# Mutating a nanobody against anhydro-N-acetylmuramic acid kinase

The surface covered by this nanobody combined a floor of β-strands, helices bearing charged side chains, and loops offering aromatic, proline and polar residues. It belonged to a target annotated as anhydro-N-acetylmuramic acid kinase from Eubacteriales, and the sequence may represent just one domain.

Target sequence: MEKIIQTPRLTLRPIRETDFETTYAYTGDLEGTRYMVFLPHKTPDEARKFLRAAAREWAKPHPGYFEFAVLLQGQHIGGVALTLCEEDGTSELGWILRRDHWGKGYATEAAQALVGFAREIGIQKLIAHCDHRNTGSYRVMEHLGMTLEKTGVRPYQEAGAPVAEYQYALTL

Starting nanobody: EVQLVESGGGLVQAGGSLGLSCSASGLTDGVNPTGWYRQAPGKQREFVARISSSDRTIYADTVKGRFTISRDNAKNTVYLQMNSLKPEDTAVYYCSSVRPLYTAYWGQGTLVTVSS

Modelled complex:
């Protein structure tokens, strides 16, 4: 599948293996990924395997996962994704941007475009998760019109201390 | 549909060994990062071990040297070999995997009881 989405400032296109250098710049960033469950990527091989899997998913007639490269004036600044969950028409949004592009509304703009894409493909409900401490992330969810649905436990690598996880939802 | 199913739990005497499996279905090509977590009665869930897509492993300090996480890519299965078991290892063991970057999946858990 080939899908390109234009927003006022951004172009979203299928992520591809040739995006390795710019992808690893944000997936390997320790500080920028502090609230992500299975990041940072500690080796280039982890980032390459992610890109291979994402690109193979795009090549399917019916992808179950859509990872978009987020481009600002042709510059790859992050990713935004929709992951399909078949059981109840629910799907999950996720995003990550390079830290030097935070605080400018780009995550909200990119995620809003995926809300539109989710509607086009018949998704009935969107969810998103974040660490309860990640105020930037759940403010994006709120700007999308999502509301807090439940609190759970985040599967982090932390000895002795649980971390609360927020789940936000939006009915389409 | 993505499902994670743990197996291999049971009752074992202190000093014994037990192997756990986490089988994933509905995940696409490649190897997703997968971790083991445990929750003892009345306690909060805690990290045990993790294996990355490149087979890099990390262990909680309390299990280092006793537990080994490994992967069989052909079977899309992650294993936790638990040796030198102690009563403190008694817990429900959960696996969790990520469909790239953002979505975490959890299994329903398998009970491990270590008797003294």
């Amino acid at each position: 599948m080939e899908k390109i989405i234009q927003t006022p400032r951004l172009t979203l296109r299928p992520i591809r293996e040739t995006d390795f250098e710019t992808t690893y710049a944000y997936t390997g960033d320790l500080e920028g990924t502090r609230y992500m469950v299975f990041l940072p990527h500690k080796t280039p091989d982890e980032a390459r395997k992610f890109l291979r899997a994402a690109a193979r998913e795009w090549a399917k007639p019916h992808p179950g996962y859509f990872e978009f490269a987020v481009l600002l004036q042709g510059q790859h600044i992050g990713g935004v994704a929709l992951t399909l969950c078949e059981e109840d028409g629910t799907s999950e949004l996720g995003w990550i941007l390079r830290r030097d592009h935070w605080g400018k509304g780009y995550a909200t703009e990119a995620a809003q475009a995926l809300v539109g894409f989710a509607r086009e493909i018949g998704i009935q409900k969107l969810i998103a998760h974040c660490d309860h401490r990640n105020t930037g992330s759940y403010r994006v969810m709120e700007h999308l019109g999502m509301t807090l649905e439940k609190t759970g436990v985040r599967p982090y690598q932390e000895a002795g201390a649980p971390v609360a996880e927020y789940q936000y939802a939006l009915t389409l | 549909e993505v499902q994670l199913v743990e197996s291999g739990g049971g009752l074992v005497q202190a000093g014994g060994s037990l192997g756990l499996s986490c089988s994933a279905s509905g995940l696409t090509d490649g190897v997703n990062p997968t971790g083991w977590y445990r929750q003892a009665p009345g306690k909060q869930r805690e990290f045990v071990a993790r294996i990355s897509s490149s087979d890099r492993t990390i262990y909680a300090d309390t299990v280092k040297g006793r537990f080994t996480i490994s992967r069989d890519n052909a079977k899309n299965t992650v294993y936790l070999q638990m040796n030198s078991l102690k009563p403190e290892d008694t817990a429900v063991y959960y696996c969790s995997s990520v469909r790239p970057l953002y979505t975490a999946y959890w299994g329903q858990g398998t009970l491990v009881t270590v008797s003294s």

All structures and outcomes here came from computational prediction, and none was confirmed by experiment. Residues are numbered sequentially along each chain, without an antibody numbering scheme.

In the starting model, the binder's third recognition loop, CDR3, lay across the strands. CDR1 and CDR2 reached the helices and the loop around target Phe38, while the framework met the loop containing target Pro155 and Gln157.

## G35T

Replacing binder Gly35 in CDR1 with threonine sharply decreased predicted affinity relative to the starting design. Neither residue made a lasting contact with the target, but hydrogen bonds to target Val37 and Asp45 disappeared elsewhere, as did packing against Gly64. A branched side chain may have crowded the nanobody's own structure and displaced its loops.

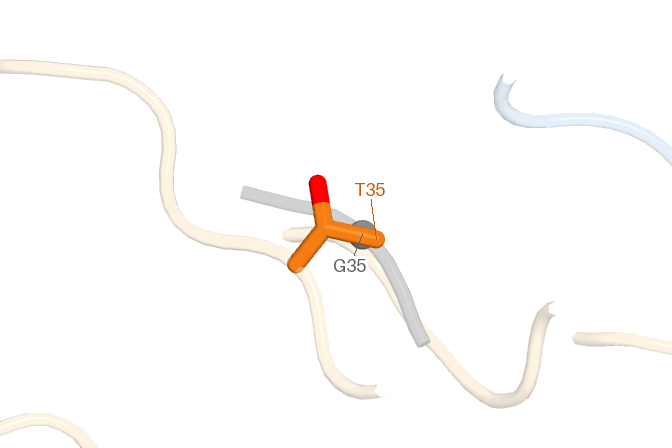
G35T, with no target residue near enough to draw; close-ups show the old side chain in gray, the new in orange and target residues in blue. Each close-up shows one of several predicted models, with close polar atoms joined by dashes; the description keeps to bonds found in a majority of the models.

## S54W

The variant with tryptophan for binder Ser54 in CDR2 ranked far lower than the starting design. Serine had hydrogen-bonded to target Asp45. The variant could not be placed reliably on the target, so a poor fit of the large, rigid ring beside the helix is only an inference.

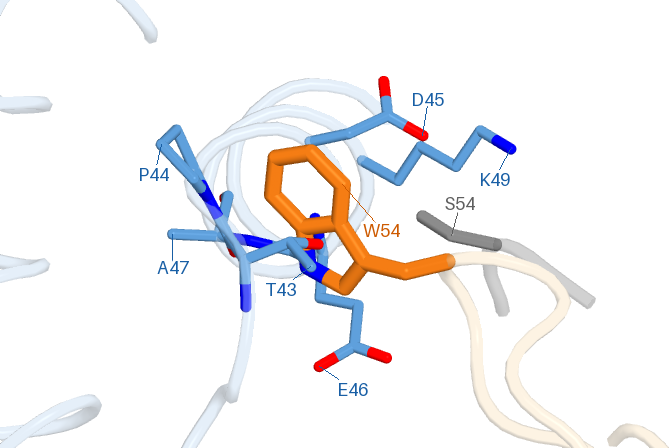
S54W overlaid on the earlier design's pose, near target Asp45, Glu46 and Lys49.

## V98L

With leucine replacing Val98 in CDR3, the nanobody was predicted to bind much more weakly. Valine had rested against target Phe38, whereas the leucine variant had no dependable binding arrangement. Both side chains are hydrophobic, which suggests that length or branching mattered.

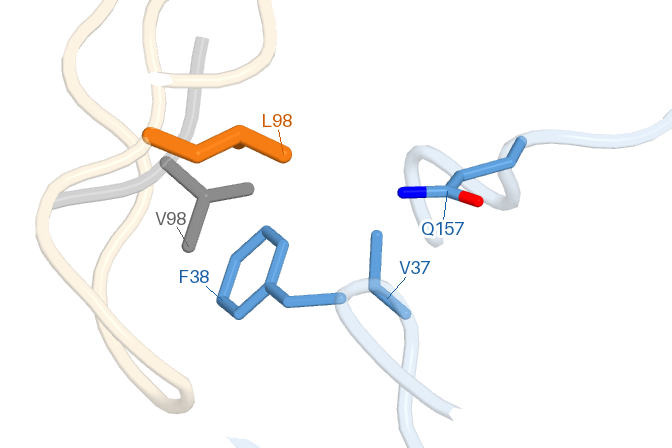
V98L beside target Val37, Phe38 and Gln157.

## Y102H

Predicted affinity decreased when binder Tyr102 in CDR3 became histidine. Tyrosine had nestled among target Met36, Glu67, Ala81, Gly94, Trp95 and Ile96, with a hydrogen bond to Glu67. Histidine lay against target Ala81 and Glu92 and hydrogen-bonded to Thr83. The binder also shifted, losing hydrogen bonds to target Val37, Glu86 and Pro155. The smaller ring probably could not fill the same space on the strands.

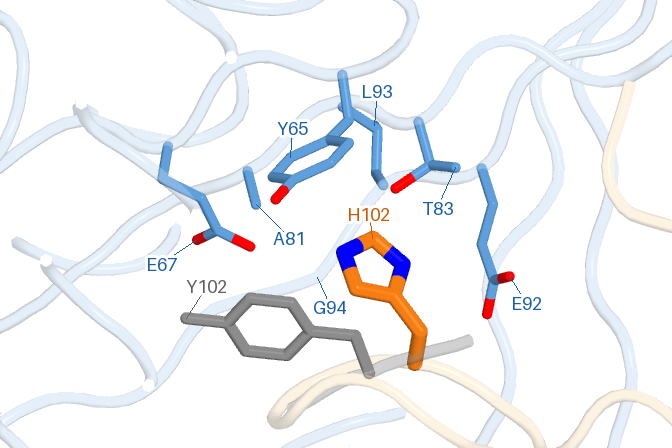
Y102H among target Glu67, Ala81, Thr83, Glu92 and Gly94.

## T34N

Asparagine in place of binder Thr34 in CDR1 ranked far below the starting design. Threonine had only grazed target Phe38, and the variant gave no trustworthy pose. So slight a contact does not explain the loss, although threonine may have supported the loop's shape.

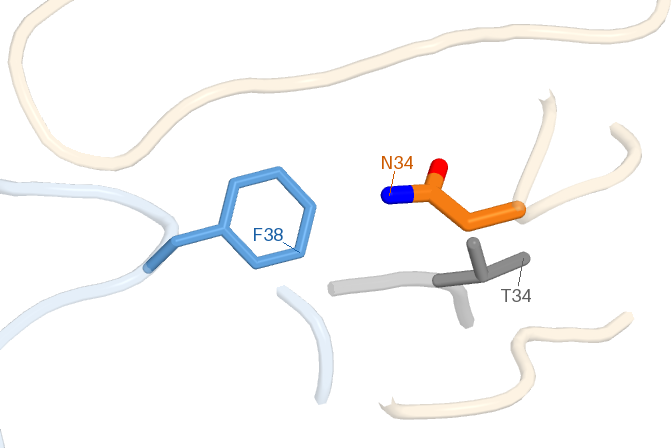
T34N next to target Phe38.

## D29N

Changing binder Asp29 in CDR1 to asparagine caused a large decrease in predicted affinity. Aspartate had formed a salt bridge with target Arg56, and the variant's placement was uncertain. Because asparagine has nearly the same size but no charge, the missing attraction is a plausible cause.

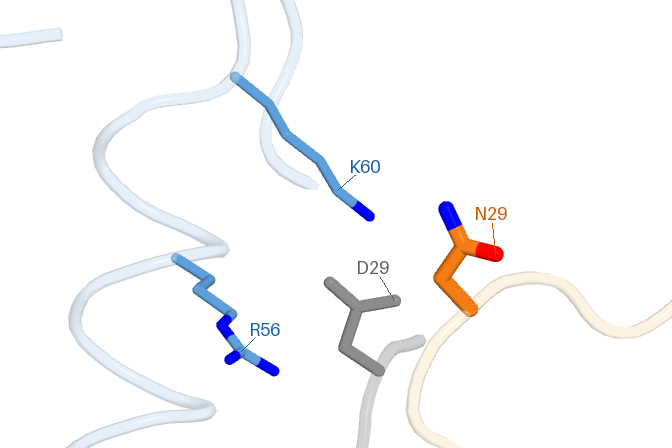
D29N superimposed on the earlier design's pose, with target Arg56 and Lys60.

## R50G

The variant with glycine for binder Arg50 in CDR2 ranked higher than the starting design and became the best design so far. Arginine had packed against target Phe38 and Gln157 and hydrogen-bonded to Gln157 and the Val37 backbone. Glycine merely brushed Gln157.

The lost contacts do not explain a gain. One possibility is that holding a positive charge among uncharged partners cost more than the hydrogen bonds returned.

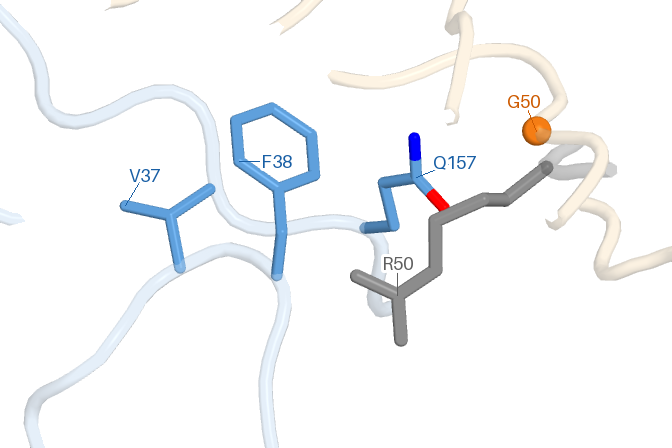
R50G facing target Val37, Phe38 and Gln157.

## I51H

Added to the R50G design, histidine at binder position 51 in CDR2 greatly decreased predicted affinity. Isoleucine had made no persistent target contact, and histidine only skimmed target Phe38 and Gln157. Contacts appeared elsewhere with target Val153, Pro155 and Tyr156, but binder Ser52, Ser53 and Ser54 lost their hydrogen bonds to target Glu46, Lys49 and Asp45, respectively. The hydrophobic isoleucine may have braced CDR2 from within.

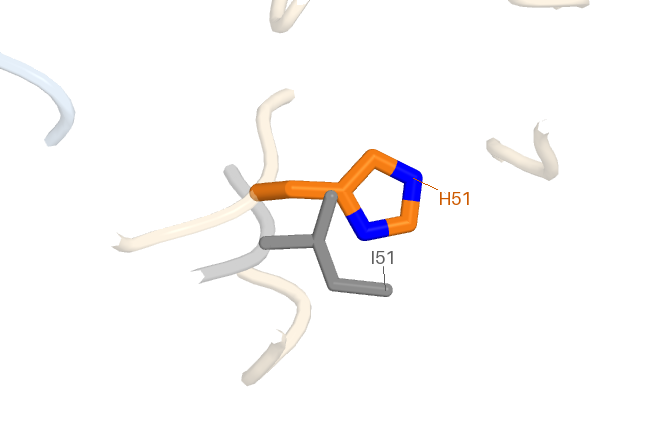
I51H, with no target residue close enough to be shown.

## V98F

Phenylalanine at binder position 98 in CDR3 ranked far lower than the best design so far. The ring touched target Val37 as well as valine's partner, Phe38. However, binder Tyr37 lost its hydrogen bond to target Pro155, and the framework lost packing against target Glu158 and Pro162. Together with V98L, this suggested that there was little room for anything larger than valine.

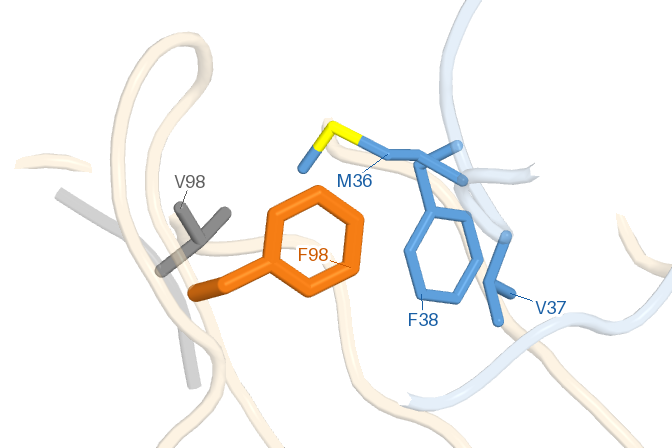
V98F alongside target Met36, Val37 and Phe38.

## P100N

With asparagine replacing Pro100 in CDR3, the nanobody was predicted to bind more tightly, making R50G/P100N the best design so far. Proline had leaned on target Phe50 and Tyr65. Asparagine kept the Tyr65 contact, gave up Phe50 and hydrogen-bonded to target Thr83. Its amide probably suited this polar spot on the strands, and releasing proline's backbone constraint may also have helped.

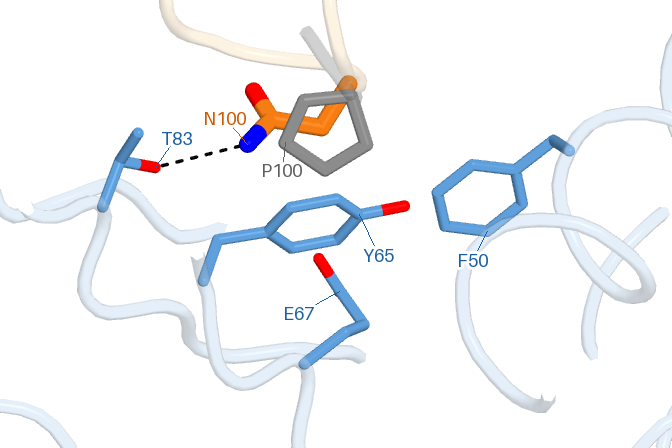
P100N with target Phe50, Tyr65, Glu67 and Thr83.

## I58N

Mutating binder Ile58 in CDR2 to asparagine left predicted affinity about the same, and the mutation was not kept. A glancing contact with target Gln157 became a hydrogen bond to its backbone. Polar groups give up bonds to water when they pair, which may be why this one brought no clear benefit.

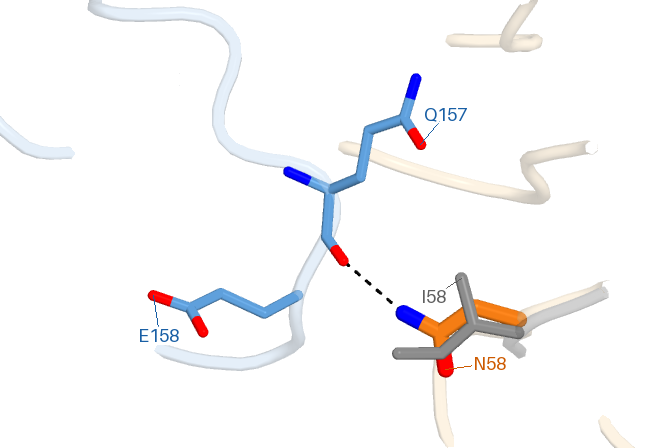
I58N near target Gln157 and Glu158.

## S54R

Arginine at binder position 54 in CDR2 ranked about level with R50G/P100N, so serine stayed. Serine had hydrogen-bonded to target Asp45 and packed against Glu46, while arginine made only faint contact with target Thr43. Elsewhere, binder Ser52 lost its hydrogen bond to target Glu46, and binder Thr28 gained one to target Arg56. Such changes may have offset each other, with flexible arginine easier to accommodate than tryptophan had been.

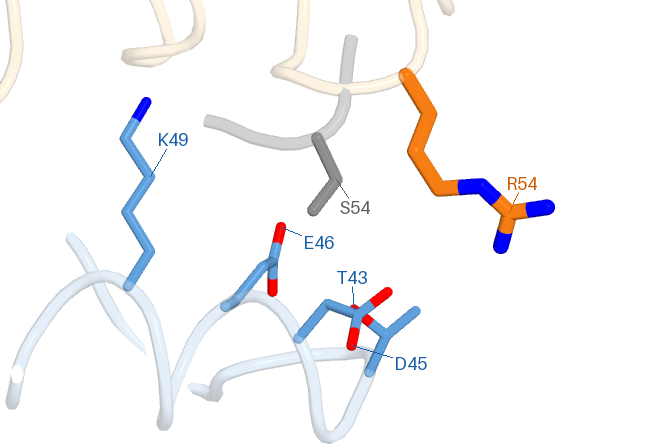
S54R beside target Thr43, Asp45, Glu46 and Lys49.

## R99W

Predicted affinity fell steeply when tryptophan replaced binder Arg99 in CDR3. Arginine had formed a salt bridge with target Glu57 and lain against Gly64 and Tyr65, though close to the like-charged Lys60. Tryptophan packed against target Glu57 and Tyr65 but could not pair with the acid's charge. The salt bridge was apparently worth more than any relief from repulsion.

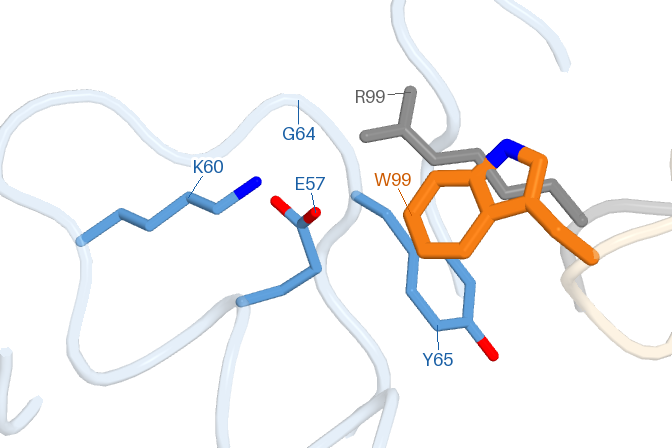
R99W among target Glu57, Lys60, Gly64 and Tyr65.

## G50Y

The variant with tyrosine at binder position 50 in CDR2 was predicted to bind about as tightly as the best design so far, and glycine was retained. Where glycine had hardly reached target Gln157, tyrosine packed against both Gln157 and Phe38, although binder Thr34 lost a backbone hydrogen bond to that glutamine. Since a large ring was tolerated, arginine's earlier disadvantage more likely arose from charge than from bulk.

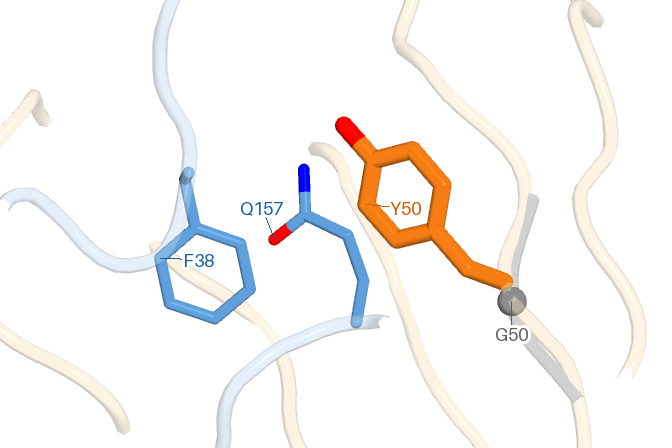
G50Y facing target Phe38 and Gln157.

## A104V

Valine in place of binder Ala104 in CDR3 increased predicted affinity over R50G/P100N and was kept. Alanine had no consistent contact with the target, whereas valine reached target Pro155. Its extra methyl groups probably supplied useful hydrophobic packing against the proline ring.

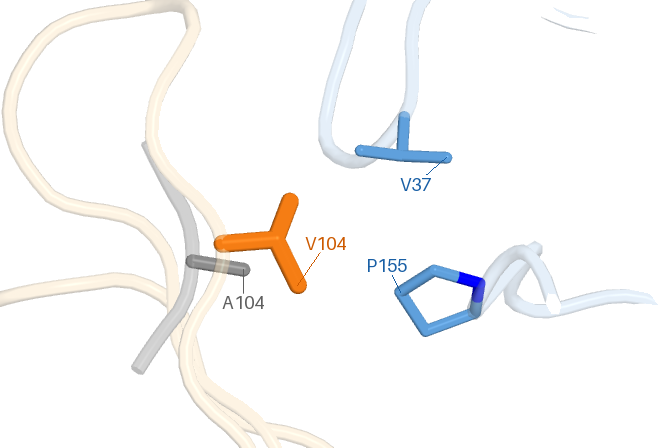
A104V with target Val37 and Pro155.

## R50G/P100N/A104V

The best design overall carried R50G/P100N/A104V. It ranked far higher than the starting nanobody, and its interface was modelled with confidence.

Final nanobody: EVQLVESGGGLVQAGGSLGLSCSASGLTDGVNPTGWYRQAPGKQREFVAGISSSDRTIYADTVKGRFTISRDNAKNTVYLQMNSLKPEDTAVYYCSSVRNLYTVYWGQGTLVTVSS

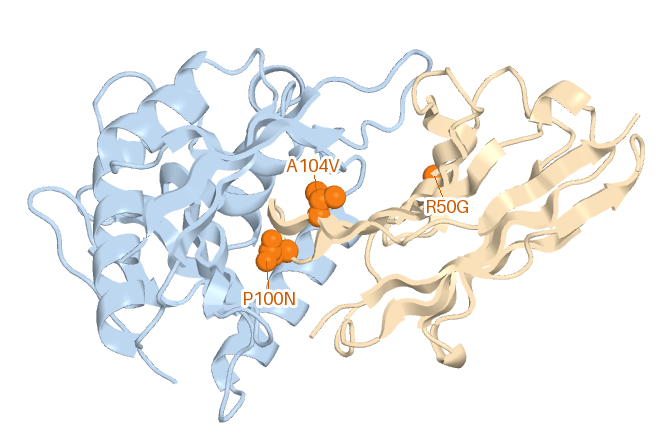
The whole R50G/P100N/A104V complex, with the target in pale blue, the binder in pale orange and the mutated side chains as orange spheres.

## What this target wants from a binder

The predictions favored an interface centered on the binder's CDR3. They preferred compact Val98 against target Phe38, positive Arg99 opposite target Glu57, and polar Asn100 within reach of target Thr83. Binder Tyr102 supplied a large ring on the strands and a hydrogen bond to target Glu67, while hydrophobic Val104 joined framework Tyr37 and Trp106 around target Pro155.

In CDR2, the favored design kept Ser52, Ser53 and Ser54 hydrogen-bonded to a target helix, although arginine was tolerated at 54. Binder position 50 did best with an uncharged residue, glycine or tyrosine, and position 58 accepted isoleucine or asparagine. In CDR1, aspartate was preferred to asparagine at 29, although its salt bridge was absent from the final model.

The predictions argued against larger side chains at binder position 98, tryptophan at 54 or 99, and histidine at 102. They also favored leaving binder Thr34, Gly35 and Ile51 alone, probably because these residues, despite little or no target contact, held the binding loops in place.